# Editing a nanobody against TusB

The target was the sulfurtransferase complex subunit TusB from Dasania.

Target sequence: MSSLHIVNKSPLSHSCLDECLSCCQQGDELLLIEDGVLALSSLKPQQLDKLNALGLQPYVLAADVAARGLSTRLLPPFQSCDDTGFVDLCVKHPKSISWF

Starting nanobody, numbered sequentially: QVQLQESGGGLVQPGGSLRLSCAASGFIDGILFMGWFRQAPGKEREFVAASFWKYGRANYADSVKGRFTISTDNAKNTVYLQMNSLNSGDTAVYYCAALGGGVFHFRSAEDYNYWGQGTQVTVSS

All structures and outcomes here were predicted by computer, and none was measured in an experiment.

## Round 1: Tyr55Arg

Tyr55, in CDR2, lay against the target's Leu61 and Ala63 and hydrogen-bonded to its Asp64. The predicted effect of arginine on affinity was detrimental.

Arg55 made a salt bridge with target Asp64 and touched Leu61 and Asp83, but binder Lys54 lost its salt bridge to target Glu34. The new charge pair apparently did not repay losing both that bridge and the ring.

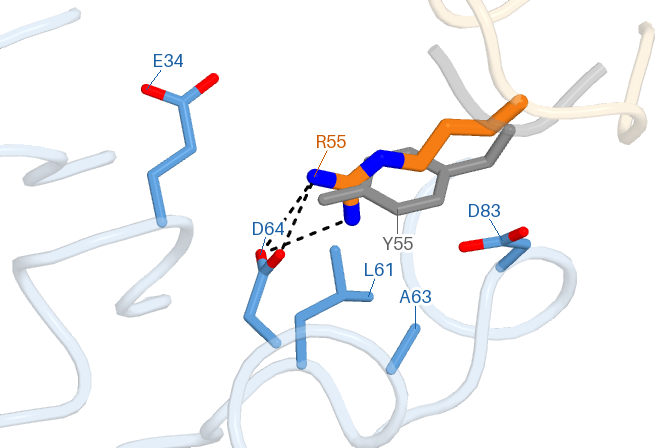
Tyr55Arg, with the old side chain gray, the new one orange, and target Glu34, Leu61, Ala63, Asp64 and Asp83 blue. Throughout, dashed lines are the polar contacts of just the one model drawn; the text follows the consensus of the predictions, so the two can differ.

## Round 2: Phe33Tyr + Gly101Tyr + Gly102Ala

Phe33 touched target Cys90, while Gly101 grazed target Ser98 and Gly102 hydrogen-bonded to it. Given these edits, the model expected greatly diminished binding.

No reliable binding geometry emerged. Replacing the glycines may have crowded CDR3 against the target's strand, but no single edit could be blamed.

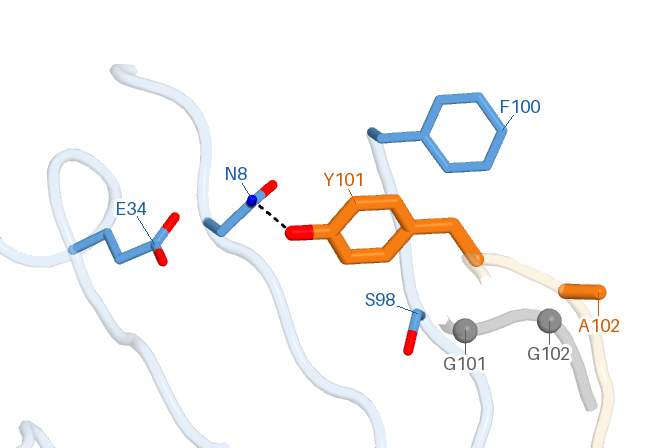
Gly101Tyr + Gly102Ala beside target Asn8, Glu34, Ser98 and Phe100.

## Round 3: Phe106Pro

Phe106, in CDR3, covered Cys90 and Val91 on a target helix. With proline there, the target was predicted to be held more weakly.

Pro106 reached only Cys90. Neighboring contacts shifted, with binder Asn59 gaining target Val91 and binder Val103 losing target Ile97. Proline was probably too small for this hydrophobic patch.

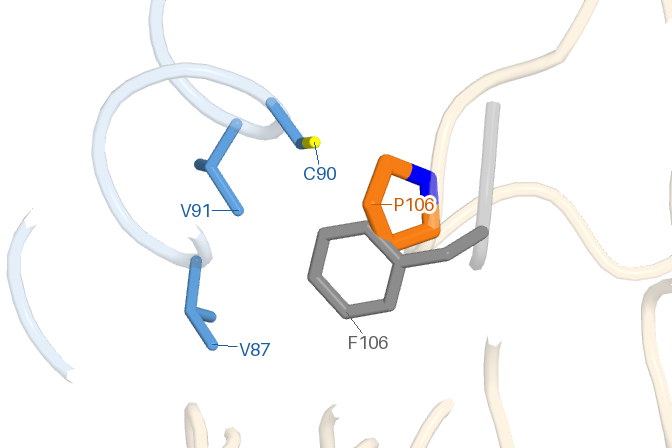
Phe106Pro with target Val87, Cys90 and Val91.

## Round 4: Gly102His

Gly102 used its backbone to hydrogen-bond with the backbone and side chain of target Ser98. Histidine's computed effect on affinity was detrimental.

The backbone pairing survived, but the bond to the serine hydroxyl gave way to one between histidine and the serine backbone. Binder Val103 also lost target Ile97, suggesting that the added bulk displaced the loop.

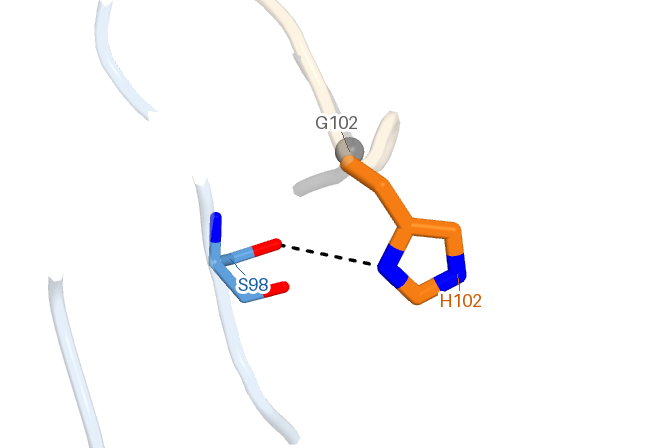
Gly102His next to target Ser98.

## Round 5: Tyr55Asn + Phe104Tyr + Phe106Trp

Tyr55 met target Leu61, Ala63 and Asp64, Phe104 met target Ile6 and Ser96, and Phe106 met target Cys90 and Val91. Given this combination, expected binding was sharply diminished.

The nanobody could not be placed with confidence. Enlarging the CDR3 rings while removing the CDR2 ring may have spoiled the fit.

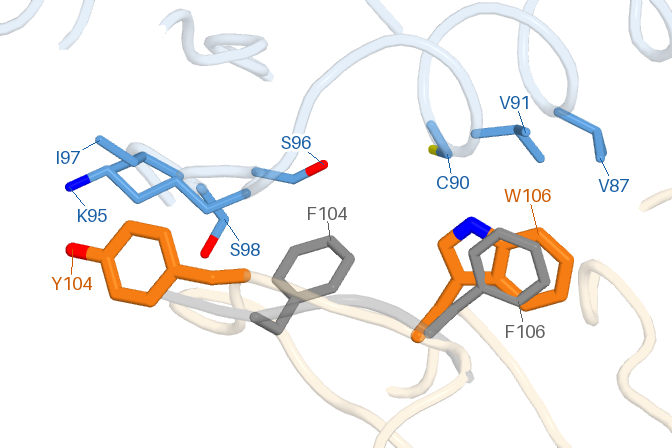
Phe104Tyr + Phe106Trp overlaid on the incumbent's pose, near target Val87, Cys90, Val91 and Ser96.

## Round 6: Arg57Gly

Arg57, in CDR2, lay across target Asp83, Thr84 and Val87, with a salt bridge to Asp83 and a hydrogen bond to Thr84. With glycine, the model predicted that the target would be held more tightly, and this design became the incumbent.

Gly57 hydrogen-bonded to Asp83 through its backbone, and binder Tyr55 settled against target Asp64. Immobilizing and desolvating a long arginine may have cost more than its contacts returned.

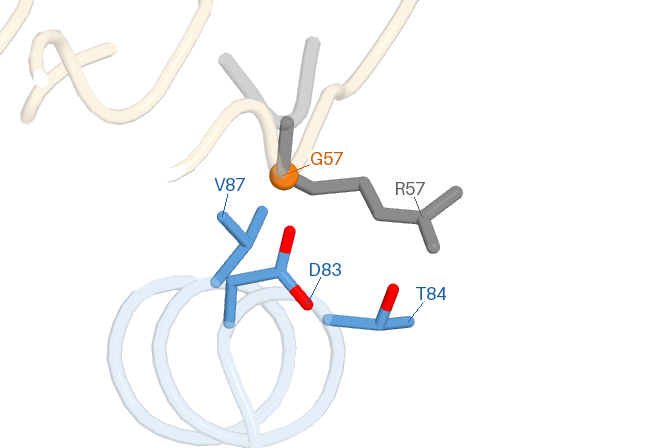
Arg57Gly with target Asp83, Thr84 and Val87.

## Round 7: His105Asn

His105, in CDR3, rested on target Pro94 and hydrogen-bonded to the backbone of target Cys90. Essentially no effect on affinity was expected from asparagine, so the incumbent stayed.

Asn105 bonded to the backbone of Pro94 instead, plausibly an even trade between polar contacts.

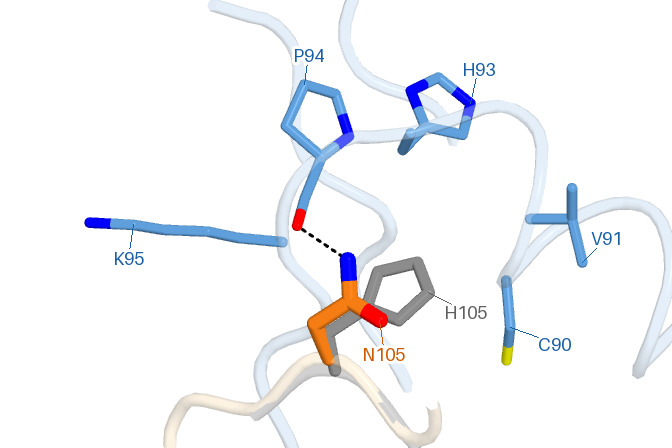
His105Asn among target Cys90, Val91, His93, Pro94 and Lys95.

## Round 8: Phe33Thr + Phe52Tyr + Phe106Tyr

Phe33 touched target Phe86 and Cys90, Phe52 touched target Leu61, Asp83 and Phe86, and Phe106 touched target Val87, Cys90 and Val91. Given these edits, the model expected much diminished binding.

There was no dependable complex to inspect. Each edit brought a hydroxyl toward a mostly nonpolar surface, where burial would probably be costly.

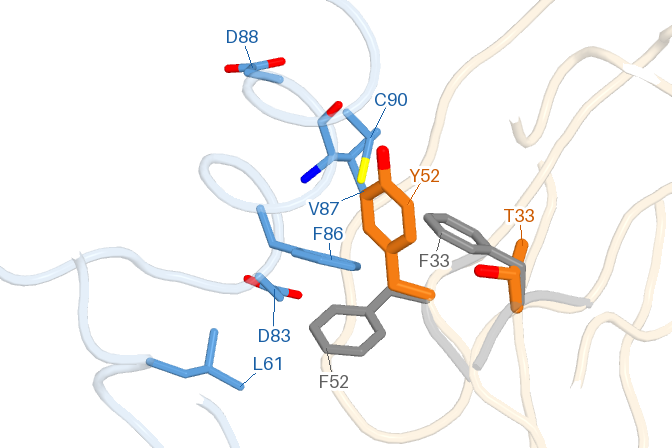
Phe33Thr + Phe52Tyr overlaid on the incumbent's pose, near target Leu61, Asp83, Phe86 and Cys90.

## Round 9: Phe52Tyr + Tyr55Gln + Phe104Met

Phe52 and Tyr55 shared the surface around target Leu61, while Phe104 sat against target Ile6 and paired with the Ser96 backbone. With these edits, the target was predicted to be held far more weakly.

The model found no convincing arrangement. Losing the rings at binder positions 55 and 104 might explain this, though Phe52Tyr could also have contributed.

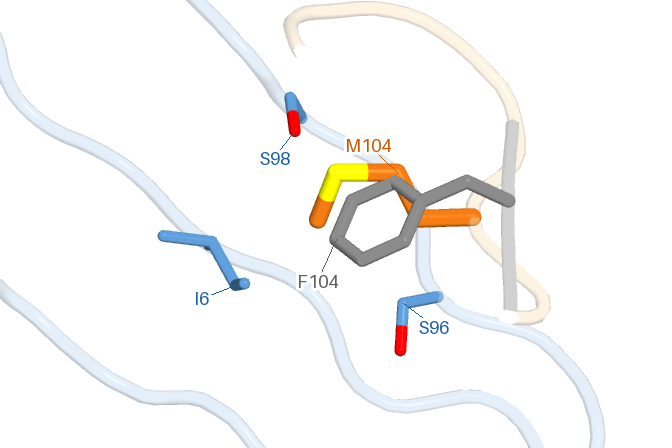
Phe104Met with target Ile6, Ser96 and Ser98.

## Round 10: Val103Pro

Val103 leaned on target Ile97, between the CDR3 residues that paired with the target's strand. Proline's predicted effect on affinity was strongly detrimental.

Pro103 only skimmed target Ser96 and Ile97, and binder His105 lost its bond to target Cys90. Proline's constrained backbone likely distorted this extended segment.

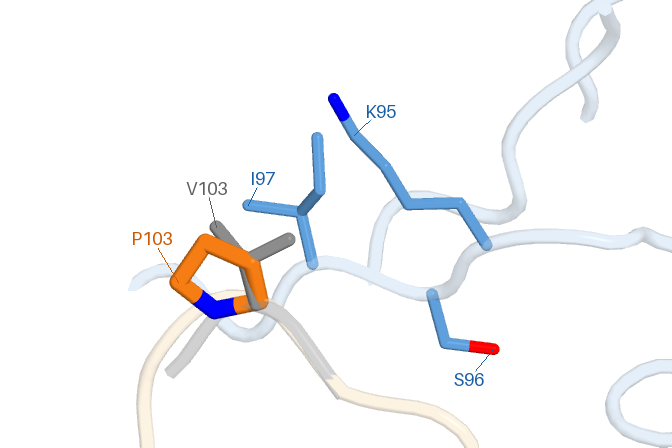
Val103Pro alongside target Lys95, Ser96 and Ile97.

## Round 11: Gly57Tyr

The incumbent's Gly57 made a backbone hydrogen bond to target Asp83. Given tyrosine, the model expected greatly diminished binding.

Tyr57 spread over target Asp83, Thr84 and Val87, as arginine had, and lost the backbone bond. Together with round 6, this suggested that a close backbone approach mattered more here than side-chain coverage.

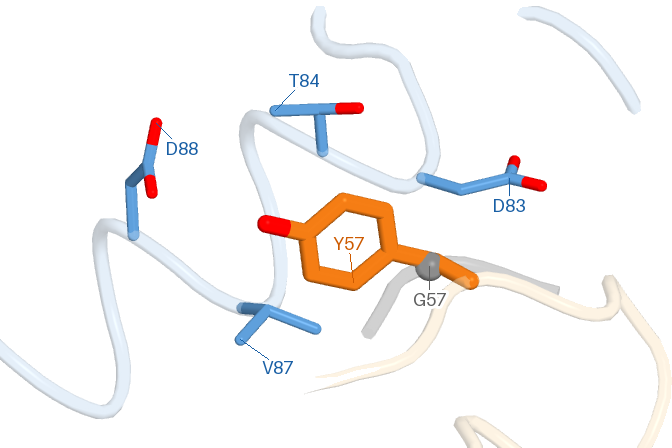
Gly57Tyr with target Asp83, Thr84, Val87 and Asp88.

## Round 12: Val103Ile + His105Asn + Ser108Ala

Val103 touched target Ile97, His105 engaged target Cys90 and Pro94, and Ser108 had no lasting contact. With these edits, the target was predicted to be held about equally tightly, and the incumbent was kept.

Ile103 reached target Lys95 as well as Ile97, Asn105 merely brushed Pro94, and Ala108 stayed uninvolved. Small gains and losses may have cancelled.

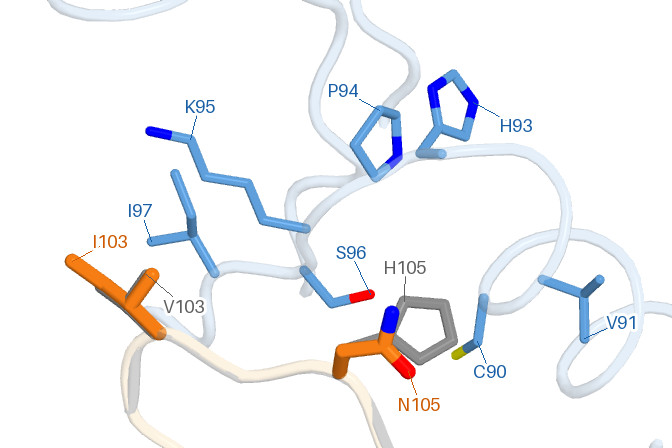
Val103Ile + His105Asn near target Cys90, Pro94, Lys95 and Ile97.

## Round 13: Phe104Ser

Phe104 set its ring against target Ile6 and paired its backbone with target Ser96. Serine's computed effect on affinity was severely detrimental.

The pairing remained, but the Ile6 contact vanished. CDR2 loosened too, with binder Gly57 losing its bond to target Asp83. The ring therefore seemed to help seat the whole nanobody.

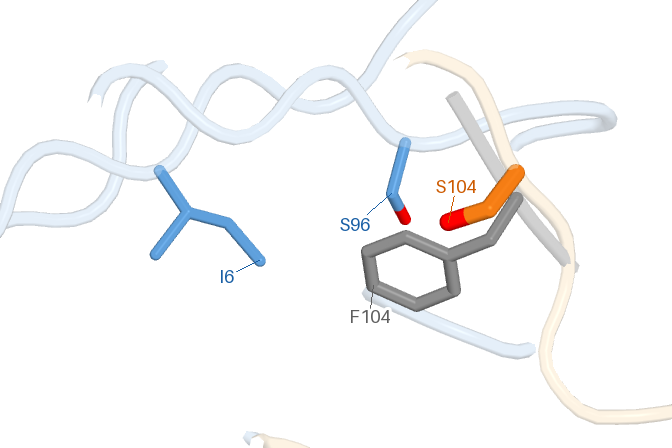
Phe104Ser beside target Ile6 and Ser96.

## Round 14: His105Pro

His105 bridged the target's Cys90 backbone and Pro94. Given proline, expected binding was far diminished.

No trustworthy placement resulted. Unlike histidine or the tolerated asparagine, proline cannot donate a hydrogen bond, and it may also have bent the loop.

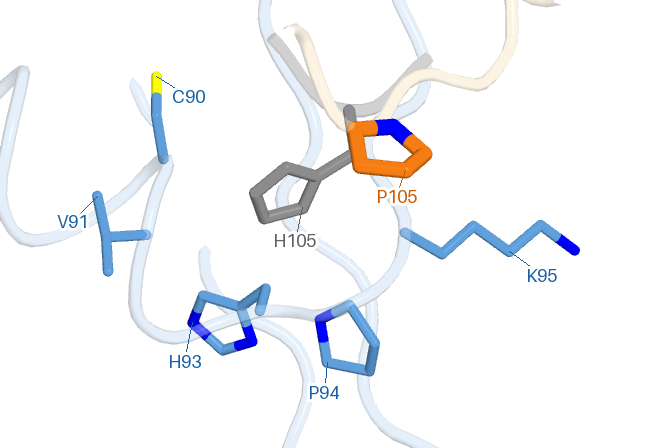
His105Pro among target Cys90, Val91, His93, Pro94 and Lys95.

## Round 15: Phe33Lys + Tyr55Leu + Phe104Asn

Phe33 contacted target Phe86 and Cys90, Tyr55 contacted target Leu61, Ala63 and Asp64, and Phe104 contacted target Ile6 and Ser96. With these replaced, the model predicted a much weaker hold.

The binding geometry was uncertain. Swapping rings for charged or polar groups at hydrophobic sites was a likely cause, though the edits were not separated.

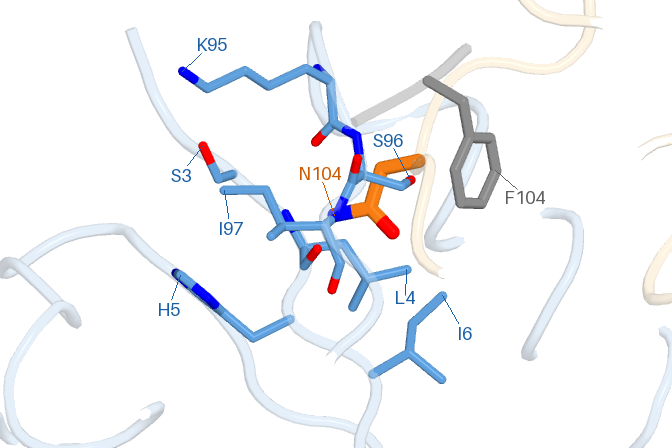
Phe104Asn overlaid on the incumbent's pose, near target Ile6, Lys95, Ser96 and Ile97.

## Round 16: Leu32Pro

Leu32, in CDR1, nestled against target Phe86 and Phe100. Proline's predicted effect on affinity was highly detrimental.

Pro32 left both rings and only grazed target Ile33. It probably lacked leucine's reach and may have reshaped the loop.

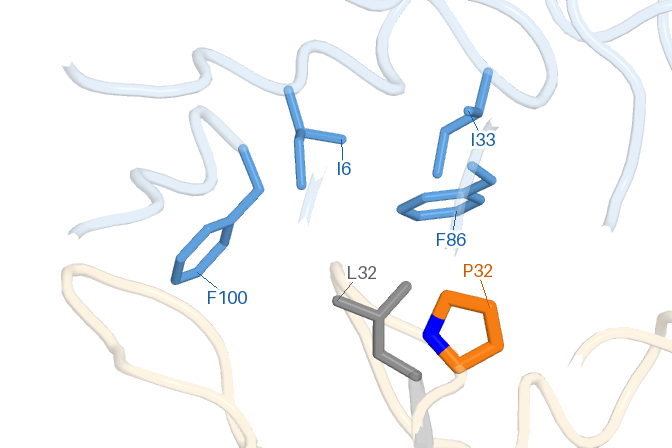
Leu32Pro with target Ile6, Ile33, Phe86 and Phe100.

## Round 17: Phe52Leu + Gly100Arg + Val103Ile

Phe52 lay against target Leu61, Asp83 and Phe86, Gly100 brushed target Phe100, and Val103 touched target Ile97. Given these edits, the model expected greatly improved binding, making this the new incumbent.

Leu52 contacted target Phe86 and Val87. Binder Tyr55 traded target Ala63 for Phe86, which binder Phe33 no longer touched. Arg100 still only brushed Phe100, and Ile103 kept Ile97. Repacking around Phe86 was a plausible reason for the gain, but no edit was tested alone, and the contacts revealed no clear role for the arginine.

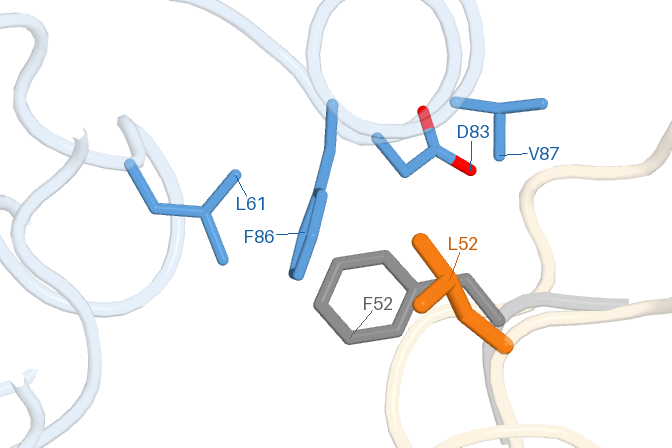
Phe52Leu with target Leu61, Asp83, Phe86 and Val87.

## What the predictions favor

The best design came from round 17 and carried Phe52Leu + Arg57Gly + Gly100Arg + Val103Ile. It was predicted to bind far better than the start, with a confidently modelled interface.

Final sequence: QVQLQESGGGLVQPGGSLRLSCAASGFIDGILFMGWFRQAPGKEREFVAASLWKYGGANYADSVKGRFTISTDNAKNTVYLQMNSLNSGDTAVYYCAALRGGIFHFRSAEDYNYWGQGTQVTVSS

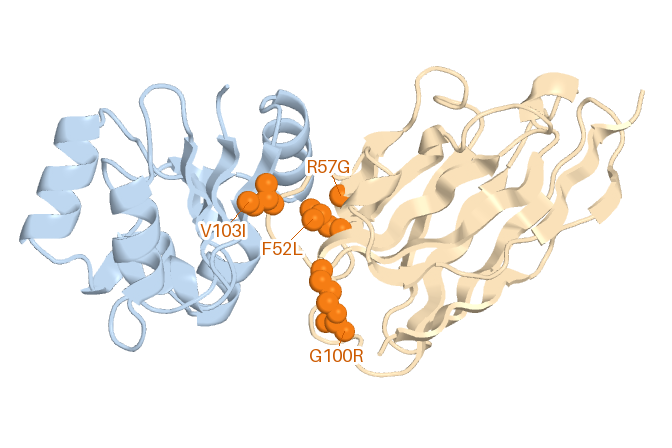
The final complex, with the target pale blue, the binder pale orange, and side chains that differ from the start as orange spheres.

The predictions favor a CDR3 that pairs its backbone with target Ser96 and Ser98. In the binder, that means glycine at 102, valine or isoleucine at 103, phenylalanine at 104 against target Ile6, and a hydrogen-bond donor such as histidine or asparagine at 105.

They also favor hydrophobic cover for the target's helical Phe86, Val87, Cys90 and Val91, supplied by binder Leu32, Phe33, Leu52 and Phe106. Nearby, binder Lys54 and Tyr55 engage target Glu34 and Asp64 respectively, while binder Gly57 offers its backbone to target Asp83.

The binder changes they disfavor are proline at 32, 103, 105 or 106, bulky side chains at 57 or 102, arginine at 55, and a small polar residue at 104. Every attempt to replace several interface aromatics at once also lowered predicted binding sharply.